# Side-chain replacements in a nanobody against serine--tRNA ligase

The target is serine--tRNA ligase from a Marine Group I thaumarchaeote.

Target sequence: MKNRQRKNLRRQGAIERIEPTIEKYEKILPAEKELLKLMRKEKDLPPNNIPMMEKKIKQFEKKLERAKNTLENTKANLNG

Starting nanobody, numbered sequentially along its chain: EVQLVESGGGLVQAGGSLRLSCVASGINFKYDTLAWYRQPPGNERDWVATIFKKITAYADSVKGRFTVSRDNAKNTLYLQMNSLEPEDTATYYCWDDDRQIWGQGTLVTVSS

Structure prediction before any mutation:
Amino acid sequence: MKNRQRKNLRRQGAIERIEPTIEKYEKILPAEKELLKLMRKEKDLPPNNIPMMEKKIKQFEKKLERAKNTLENTKANLNG
Amino acid sequence: EVQLVESGGGLVQAGGSLRLSCVASGINFKYDTLAWYRQPPGNERDWVATIFKKITAYADSVKGRFTVSRDNAKNTLYLQMNSLEPEDTATYYCWDDDRQIWGQGTLVTVSS
Repeated sequence: MKNRQRKNLRRQGAIERIEPTIEKYEKILPAEKELLKLMRKEKDLPPNNIPMMEKKIKQFEKKLERAKNTLENTKANLNG
Repeated sequence: EVQLVESGGGLVQAGGSLRLSCVASGINFKYDTLAWYRQPPGNERDWVATIFKKITAYADSVKGRFTVSRDNAKNTLYLQMNSLEPEDTATYYCWDDDRQIWGQGTLVTVSS
């Protein structure tokens, strides 16, 4: 009883830390992609700006996917 | 210590204008991607505008009414908001995308 309650409190704490991270990346990624679209139309932009922005977006997408997977696993363990 | 401090919010009548400022301390904005987000009361934080070098991008809901700009000498990001509507009521946040930090927010209330 008490050991199960302690594990669930830790898992709930982890969920509370993970959900804001997911919300952040879900809100900023569309803005980043719109900026990249406009950067591709700009003829005078230094050539390395596009690859750097593409890399940043990939890194953010990876972080978002990892956070979603961790959240899903943590919620599943609450039920177990 | 790194801080972003927004100012310029307040109460304004529909159709009016406001200019928001965001001043950075402890960092140099010069080469950073900077943005404005807003959080209407009881709602999620939504993107408003982004600036990178000479490139600006806007959410559809503010395009044509809002203008984002920067003054690198003053280390300041601006948002000029014209033709304000009650739906623009929100806390406005400065965002430095490179450093992944938020400002504290400034409240804009648009009354009809």

All structures and effects here are computed rather than measured, so real binding may differ.

## K53Q

Replacing the nanobody's K53 with glutamine leaves predicted affinity about the same. Either side chain at this CDR2 position only grazes target L45, P46 and N49, so the positive charge seems to matter little. The starting design remains the incumbent, the best design so far.

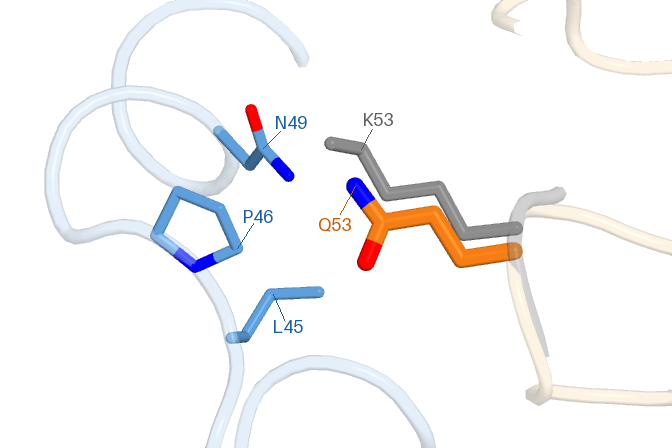
K53Q beside target L45, P46 and N49, with the old side chain gray, the new one orange and target residues blue. Here and below, any dashes link polar atoms that lie close in one sampled model; the discussion ignores those that don't recur across predictions.

## D97E

D97E, in CDR3, is predicted to diminish binding sharply. The aspartate forms a salt bridge with target K56 but also lies near the like charge of target E32. Glutamate keeps that charge on a longer side chain, which may worsen the repulsion or crowd the site. No reliable bound structure emerges to settle the question, and D97 stays.

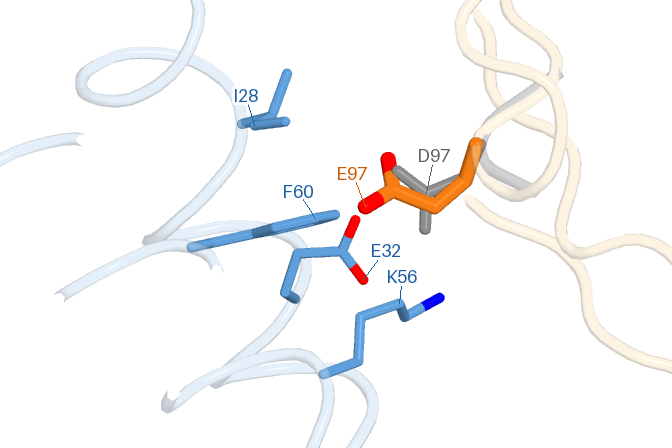
D97E, laid onto the earlier design's pose, with target I28, E32, K56 and F60.

## T56D

Predicted affinity is lower with T56D in CDR2. Threonine and aspartate alike only brush target L38, so the contacts do not explain the loss. The incumbent is unchanged.

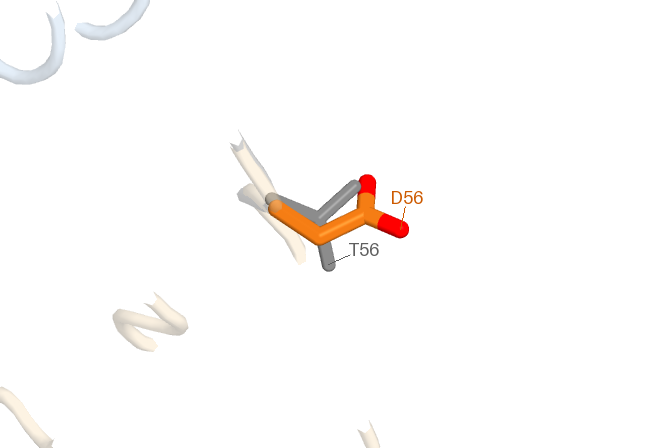
T56D, with no target residue close enough to be drawn.

## A57V and D97R

Together, A57V and D97R are computed to be strongly unfavorable. The nanobody's A57, in CDR2, has only glancing contact with target E34 and L38, and valine adds bulk there. Arginine at 97 could in principle pair with target E32, but it gives up the salt bridge to target K56 and brings a positive charge near that lysine. The design cannot be placed confidently, and neither replacement can be singled out. Both are dropped.

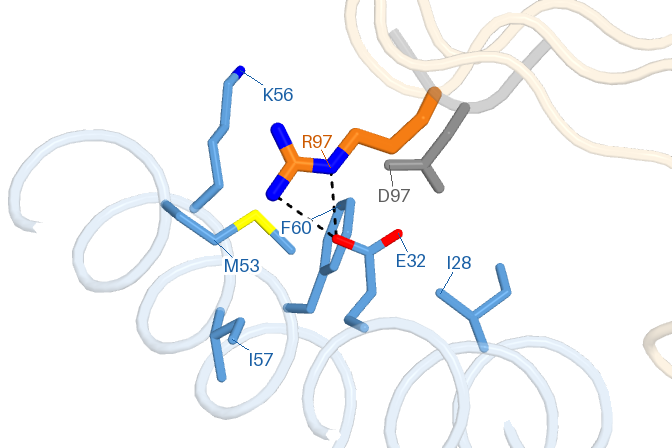
D97R with target I28, E32, M53, K56, I57 and F60.

## T56F

T56F makes no appreciable difference to predicted binding. Even a large aromatic ring at this CDR2 position merely skims target L38, as the threonine does, and gains no real packing. T56 is retained.

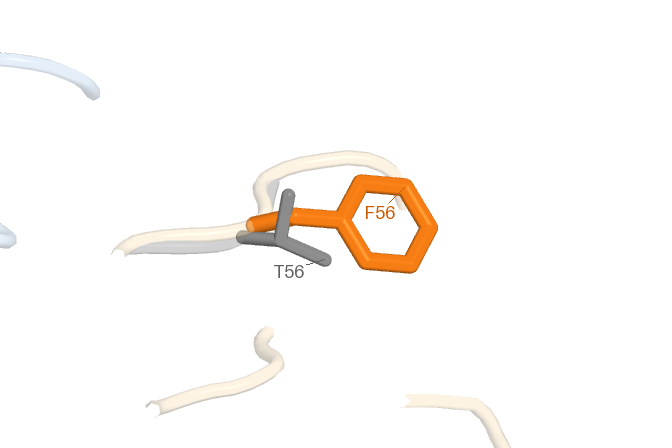
T56F, with no target residue near enough to show.

## F52Y and I55V

The CDR2 pair F52Y and I55V is predicted to boost binding. Tyrosine preserves the phenylalanine's packing against target L35, M39 and N49 and adds a hydrogen bond to N49. Valine, though smaller than isoleucine, keeps its contacts with target L35, M39, E42 and L45 and also meets L38.

Elsewhere, the nanobody's Y37 now rests against target K27, its T50 against L35 and its K53 against L45. The hydrogen bond and a snugger fit may both contribute, but their shares cannot be separated. This design becomes the incumbent.

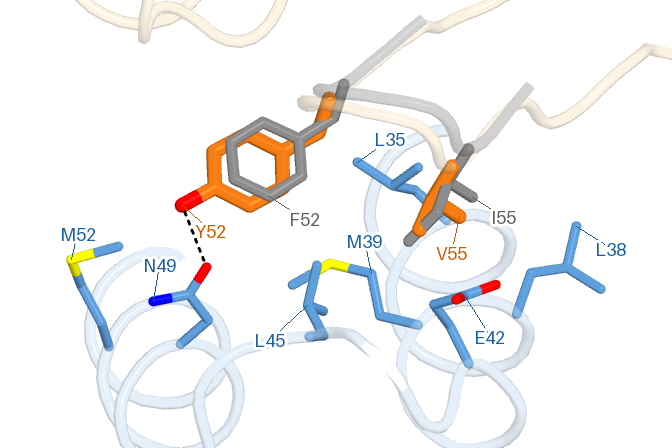
F52Y and I55V with target L35, L38, M39, E42, L45, N49 and M52.

## T50D and Q100E

Predicted affinity is far lower when T50D and Q100E are combined. In the incumbent, T50 of CDR2 lies against target L35, and Q100 of CDR3 hydrogen-bonds to target K24. Aspartate would press a charge against a leucine, which is usually costly, whereas glutamate could pair with the lysine. With no dependable pose, this design alone cannot assign the loss, and the pair is discarded.

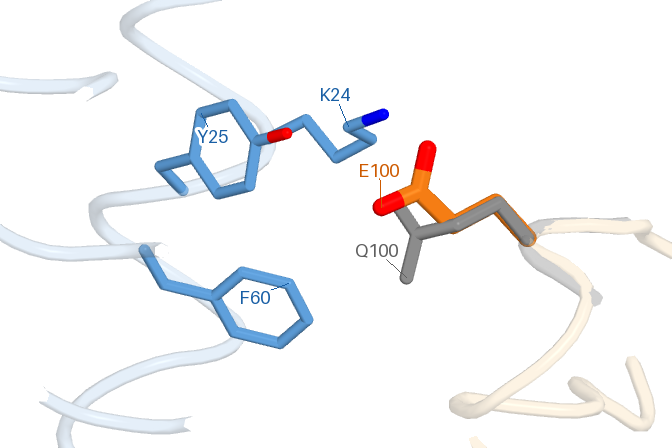
Q100E, laid onto the earlier design's pose, with target K24, Y25 and F60.

## D97G and D98Y

Combining D97G with D98Y is predicted to diminish binding greatly. Both CDR3 aspartates form salt bridges with target K56 in the incumbent, and D97 also touches target F60. The replacements remove both charges, while glycine may loosen the loop and tyrosine adds bulk. Any of these could explain why the design finds no convincing placement. It is not kept.

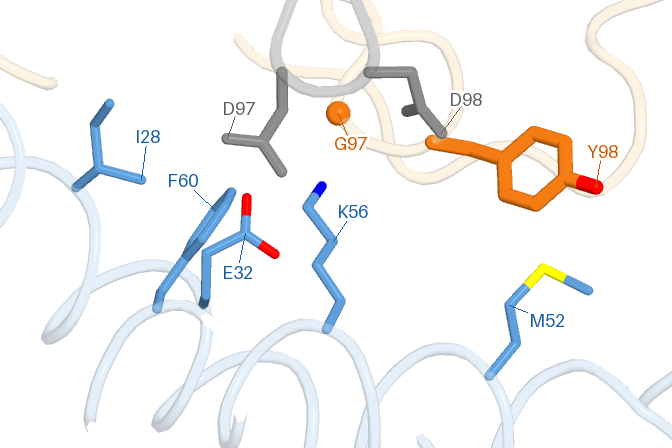
D97G and D98Y with target I28, E32, M52, K56 and F60.

## V55F

V55F is computed to be highly unfavorable. The nanobody's valine nestles among target L35, L38, M39, E42 and L45, and with phenylalanine the bound arrangement becomes uncertain. This mostly hydrophobic patch accepts valine and isoleucine, so the rigid ring is probably too large. V55 stays.

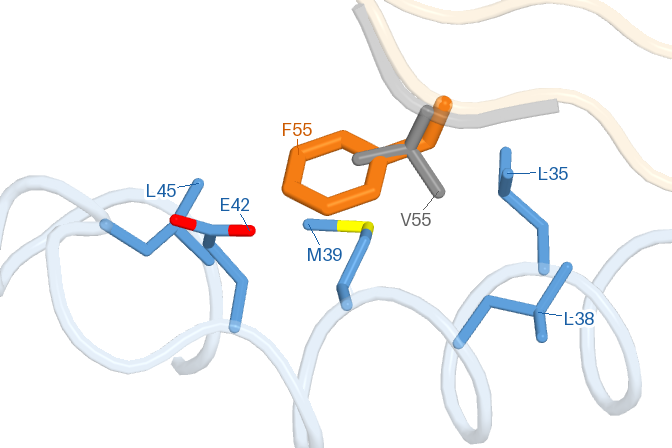
V55F with target L35, L38, M39, E42 and L45.

## A57W

With A57W, predicted affinity is much lower. In the incumbent, the CDR2 alanine sits directly against E34 and L35 on a target helix. That likely leaves too little room for tryptophan, and no reliable complex is obtained. The replacement is dropped.

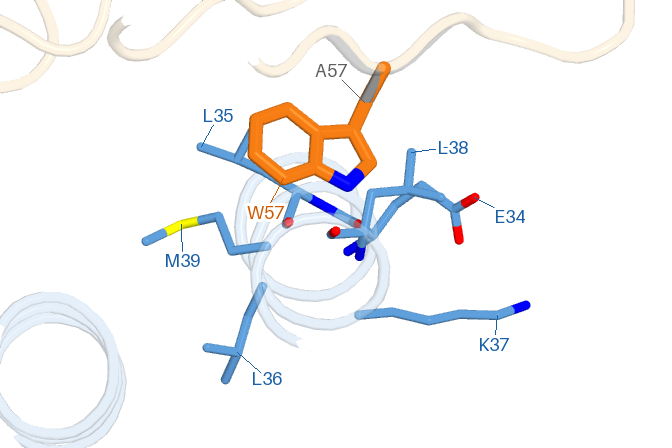
A57W, laid onto the earlier design's pose, with target E34, L35, L36, K37, L38 and M39.

## A57I

A57I is also predicted to diminish binding steeply, again without a trustworthy pose. Isoleucine is smaller than tryptophan, but it branches next to the backbone and may still crowd target E34 and L35. The incumbent keeps its alanine.

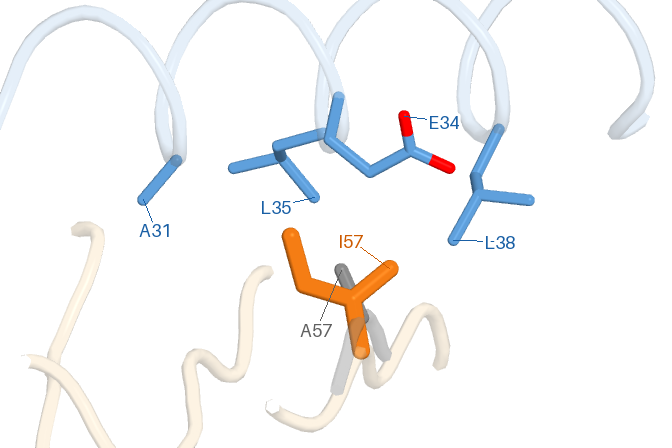
A57I with target A31, E34, L35 and L38.

## Q100E

On its own, Q100E is computed to be favorable. Glutamine offers a hydrogen bond to target K24. Glutamate, similar in shape but charged, forms salt bridges with target K24 and K63, hydrogen-bonds to Y25 and packs against Y25 and F60. Matching those lysines plausibly outweighs the lost contact between the nanobody's Y37 and target K27.

The same replacement accompanied T50D on this same background, so the earlier loss points to the aspartate at 50. The Q100E design is the new incumbent.

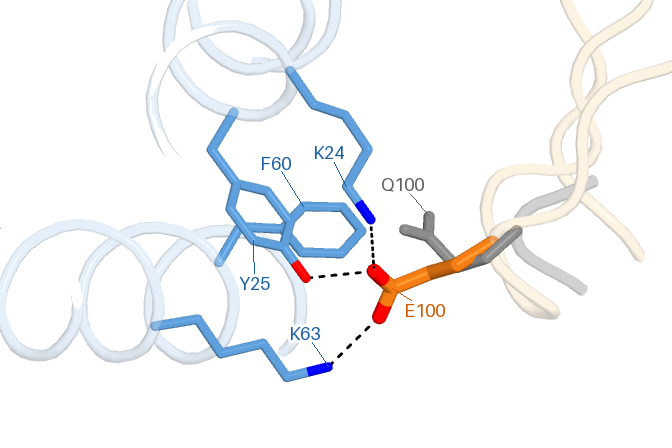
Q100E with target K24, Y25, F60 and K63.

## K54R and W95G

Predicted affinity is far lower for K54R with W95G. The CDR2 lysine forms salt bridges with E42 and D44 in a target loop, and the CDR3 tryptophan lies against target K24 and I28. Arginine conserves the charge, whereas glycine removes the entire ring, making W95G the likelier cause. That remains an inference, since the replacements come together and give no credible pose. Neither is carried forward.

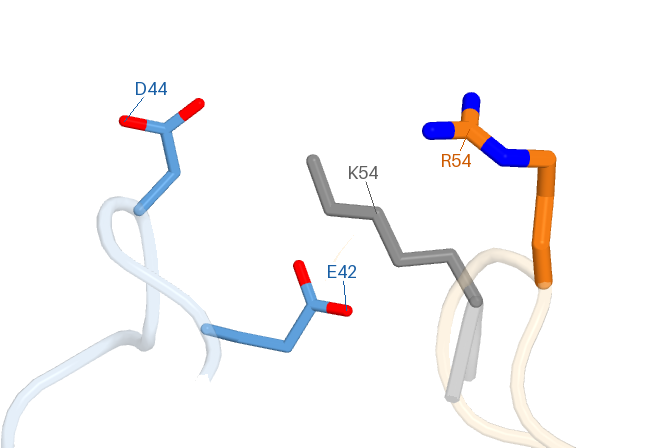
K54R with target E42 and D44.

## D97S

D97S is predicted to boost binding. The CDR3 aspartate pairs with target K56 and touches F60, but sits close to the negative E32. Serine's small, neutral hydroxyl hydrogen-bonds to both E32 and K56. Relief of the repulsion appears to outweigh losing the salt bridge, the F60 contact and the packing of the nanobody's W95 on target K24.

Unlike the design carrying D97G, this one retains a polar group at 97 and the neighboring D98. It takes over as the incumbent.

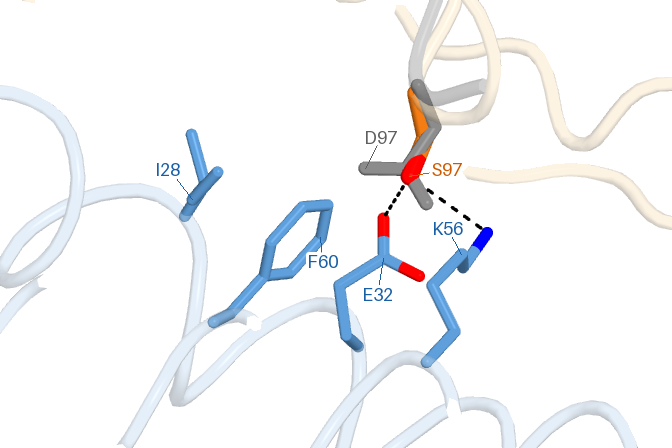
D97S with target I28, E32, K56 and F60.

## A57I with S97 and E100 present

On this background, A57I is computed to be unfavorable, though less severely than before. Alanine contacts target L35, and isoleucine reaches E34 and L38 as well. However, the nanobody's W47 loses contact with target E34, and its V55 with target M39. The extra bulk seems to gain local packing by displacing its neighbors, and A57 stays.

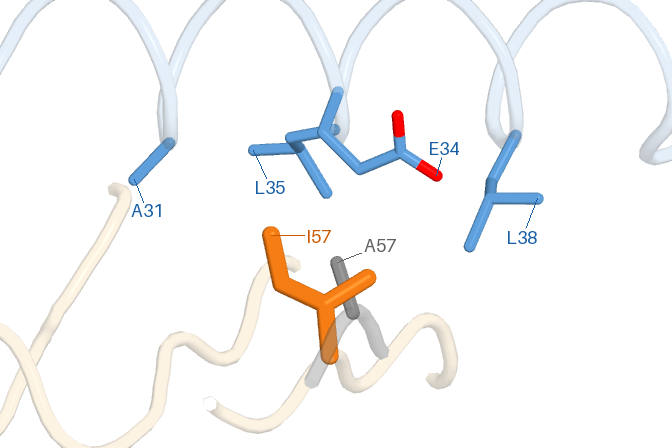
A57I on the updated background, with target A31, E34, L35 and L38.

## K54N

Predicted affinity is essentially unchanged by K54N. In the incumbent, this CDR2 lysine lies against target E42 and forms a salt bridge with D44. Asparagine keeps the E42 packing and exchanges the salt bridge for a hydrogen bond to E42, apparently an even trade. K54 is retained.

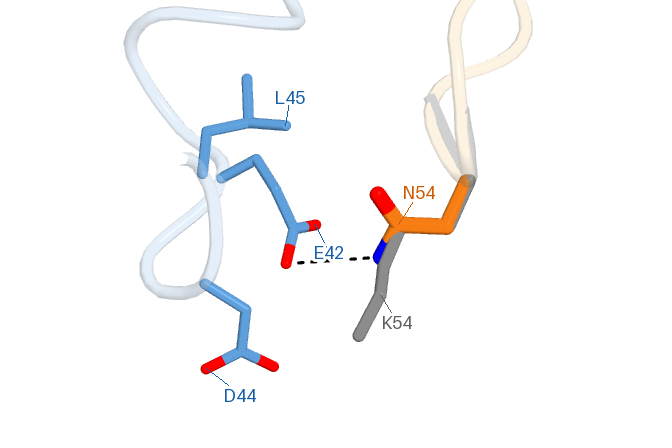
K54N with target E42, D44 and L45.

## The resulting nanobody

The best design carries F52Y, I55V, D97S and Q100E. Its interface is modelled confidently, and its predicted affinity is far higher than that of the starting nanobody.

Final sequence: EVQLVESGGGLVQAGGSLRLSCVASGINFKYDTLAWYRQPPGNERDWVATIYKKVTAYADSVKGRFTVSRDNAKNTLYLQMNSLEPEDTATYYCWDSDREIWGQGTLVTVSS

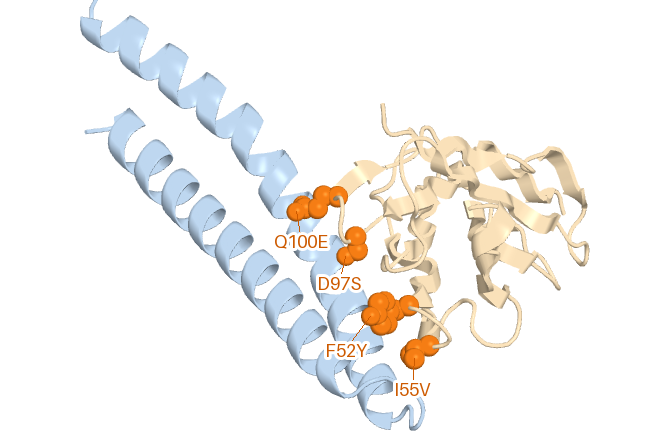
The whole final complex, with the target pale blue, the nanobody pale orange and the side chains that differ from the start as orange spheres.

## What this target wants from a binder

The predictions favor a close CDR2 fit over target L35, L38, M39 and L45. That means a compact hydrophobic residue at nanobody position 55, alanine at 57, an uncharged threonine at 50, and an aromatic at 52, where tyrosine can also hydrogen-bond to target N49. Position 54 accepts lysine or asparagine facing target E42, and position 53 accepts lysine or glutamine.

In CDR3, the predictions favor glutamate at 100, between target K24 and K63, and a small neutral hydroxyl at 97, between the opposite charges of target E32 and K56. The best design also retains D98 and CDR1's T33 as partners for that lysine, and W95 against target I28. Its framework contacts go untested: Y37 meets target I28, W47 covers A31 and E34, and E44 and D46 pair with K27.

The predictions argue against an aromatic ring at 55, added bulk at 57, aspartate at 50 or 56, and a long charged side chain at 97. Stripping away W95, or both CDR3 aspartates at once, also looks risky, although those changes are seen only in combinations.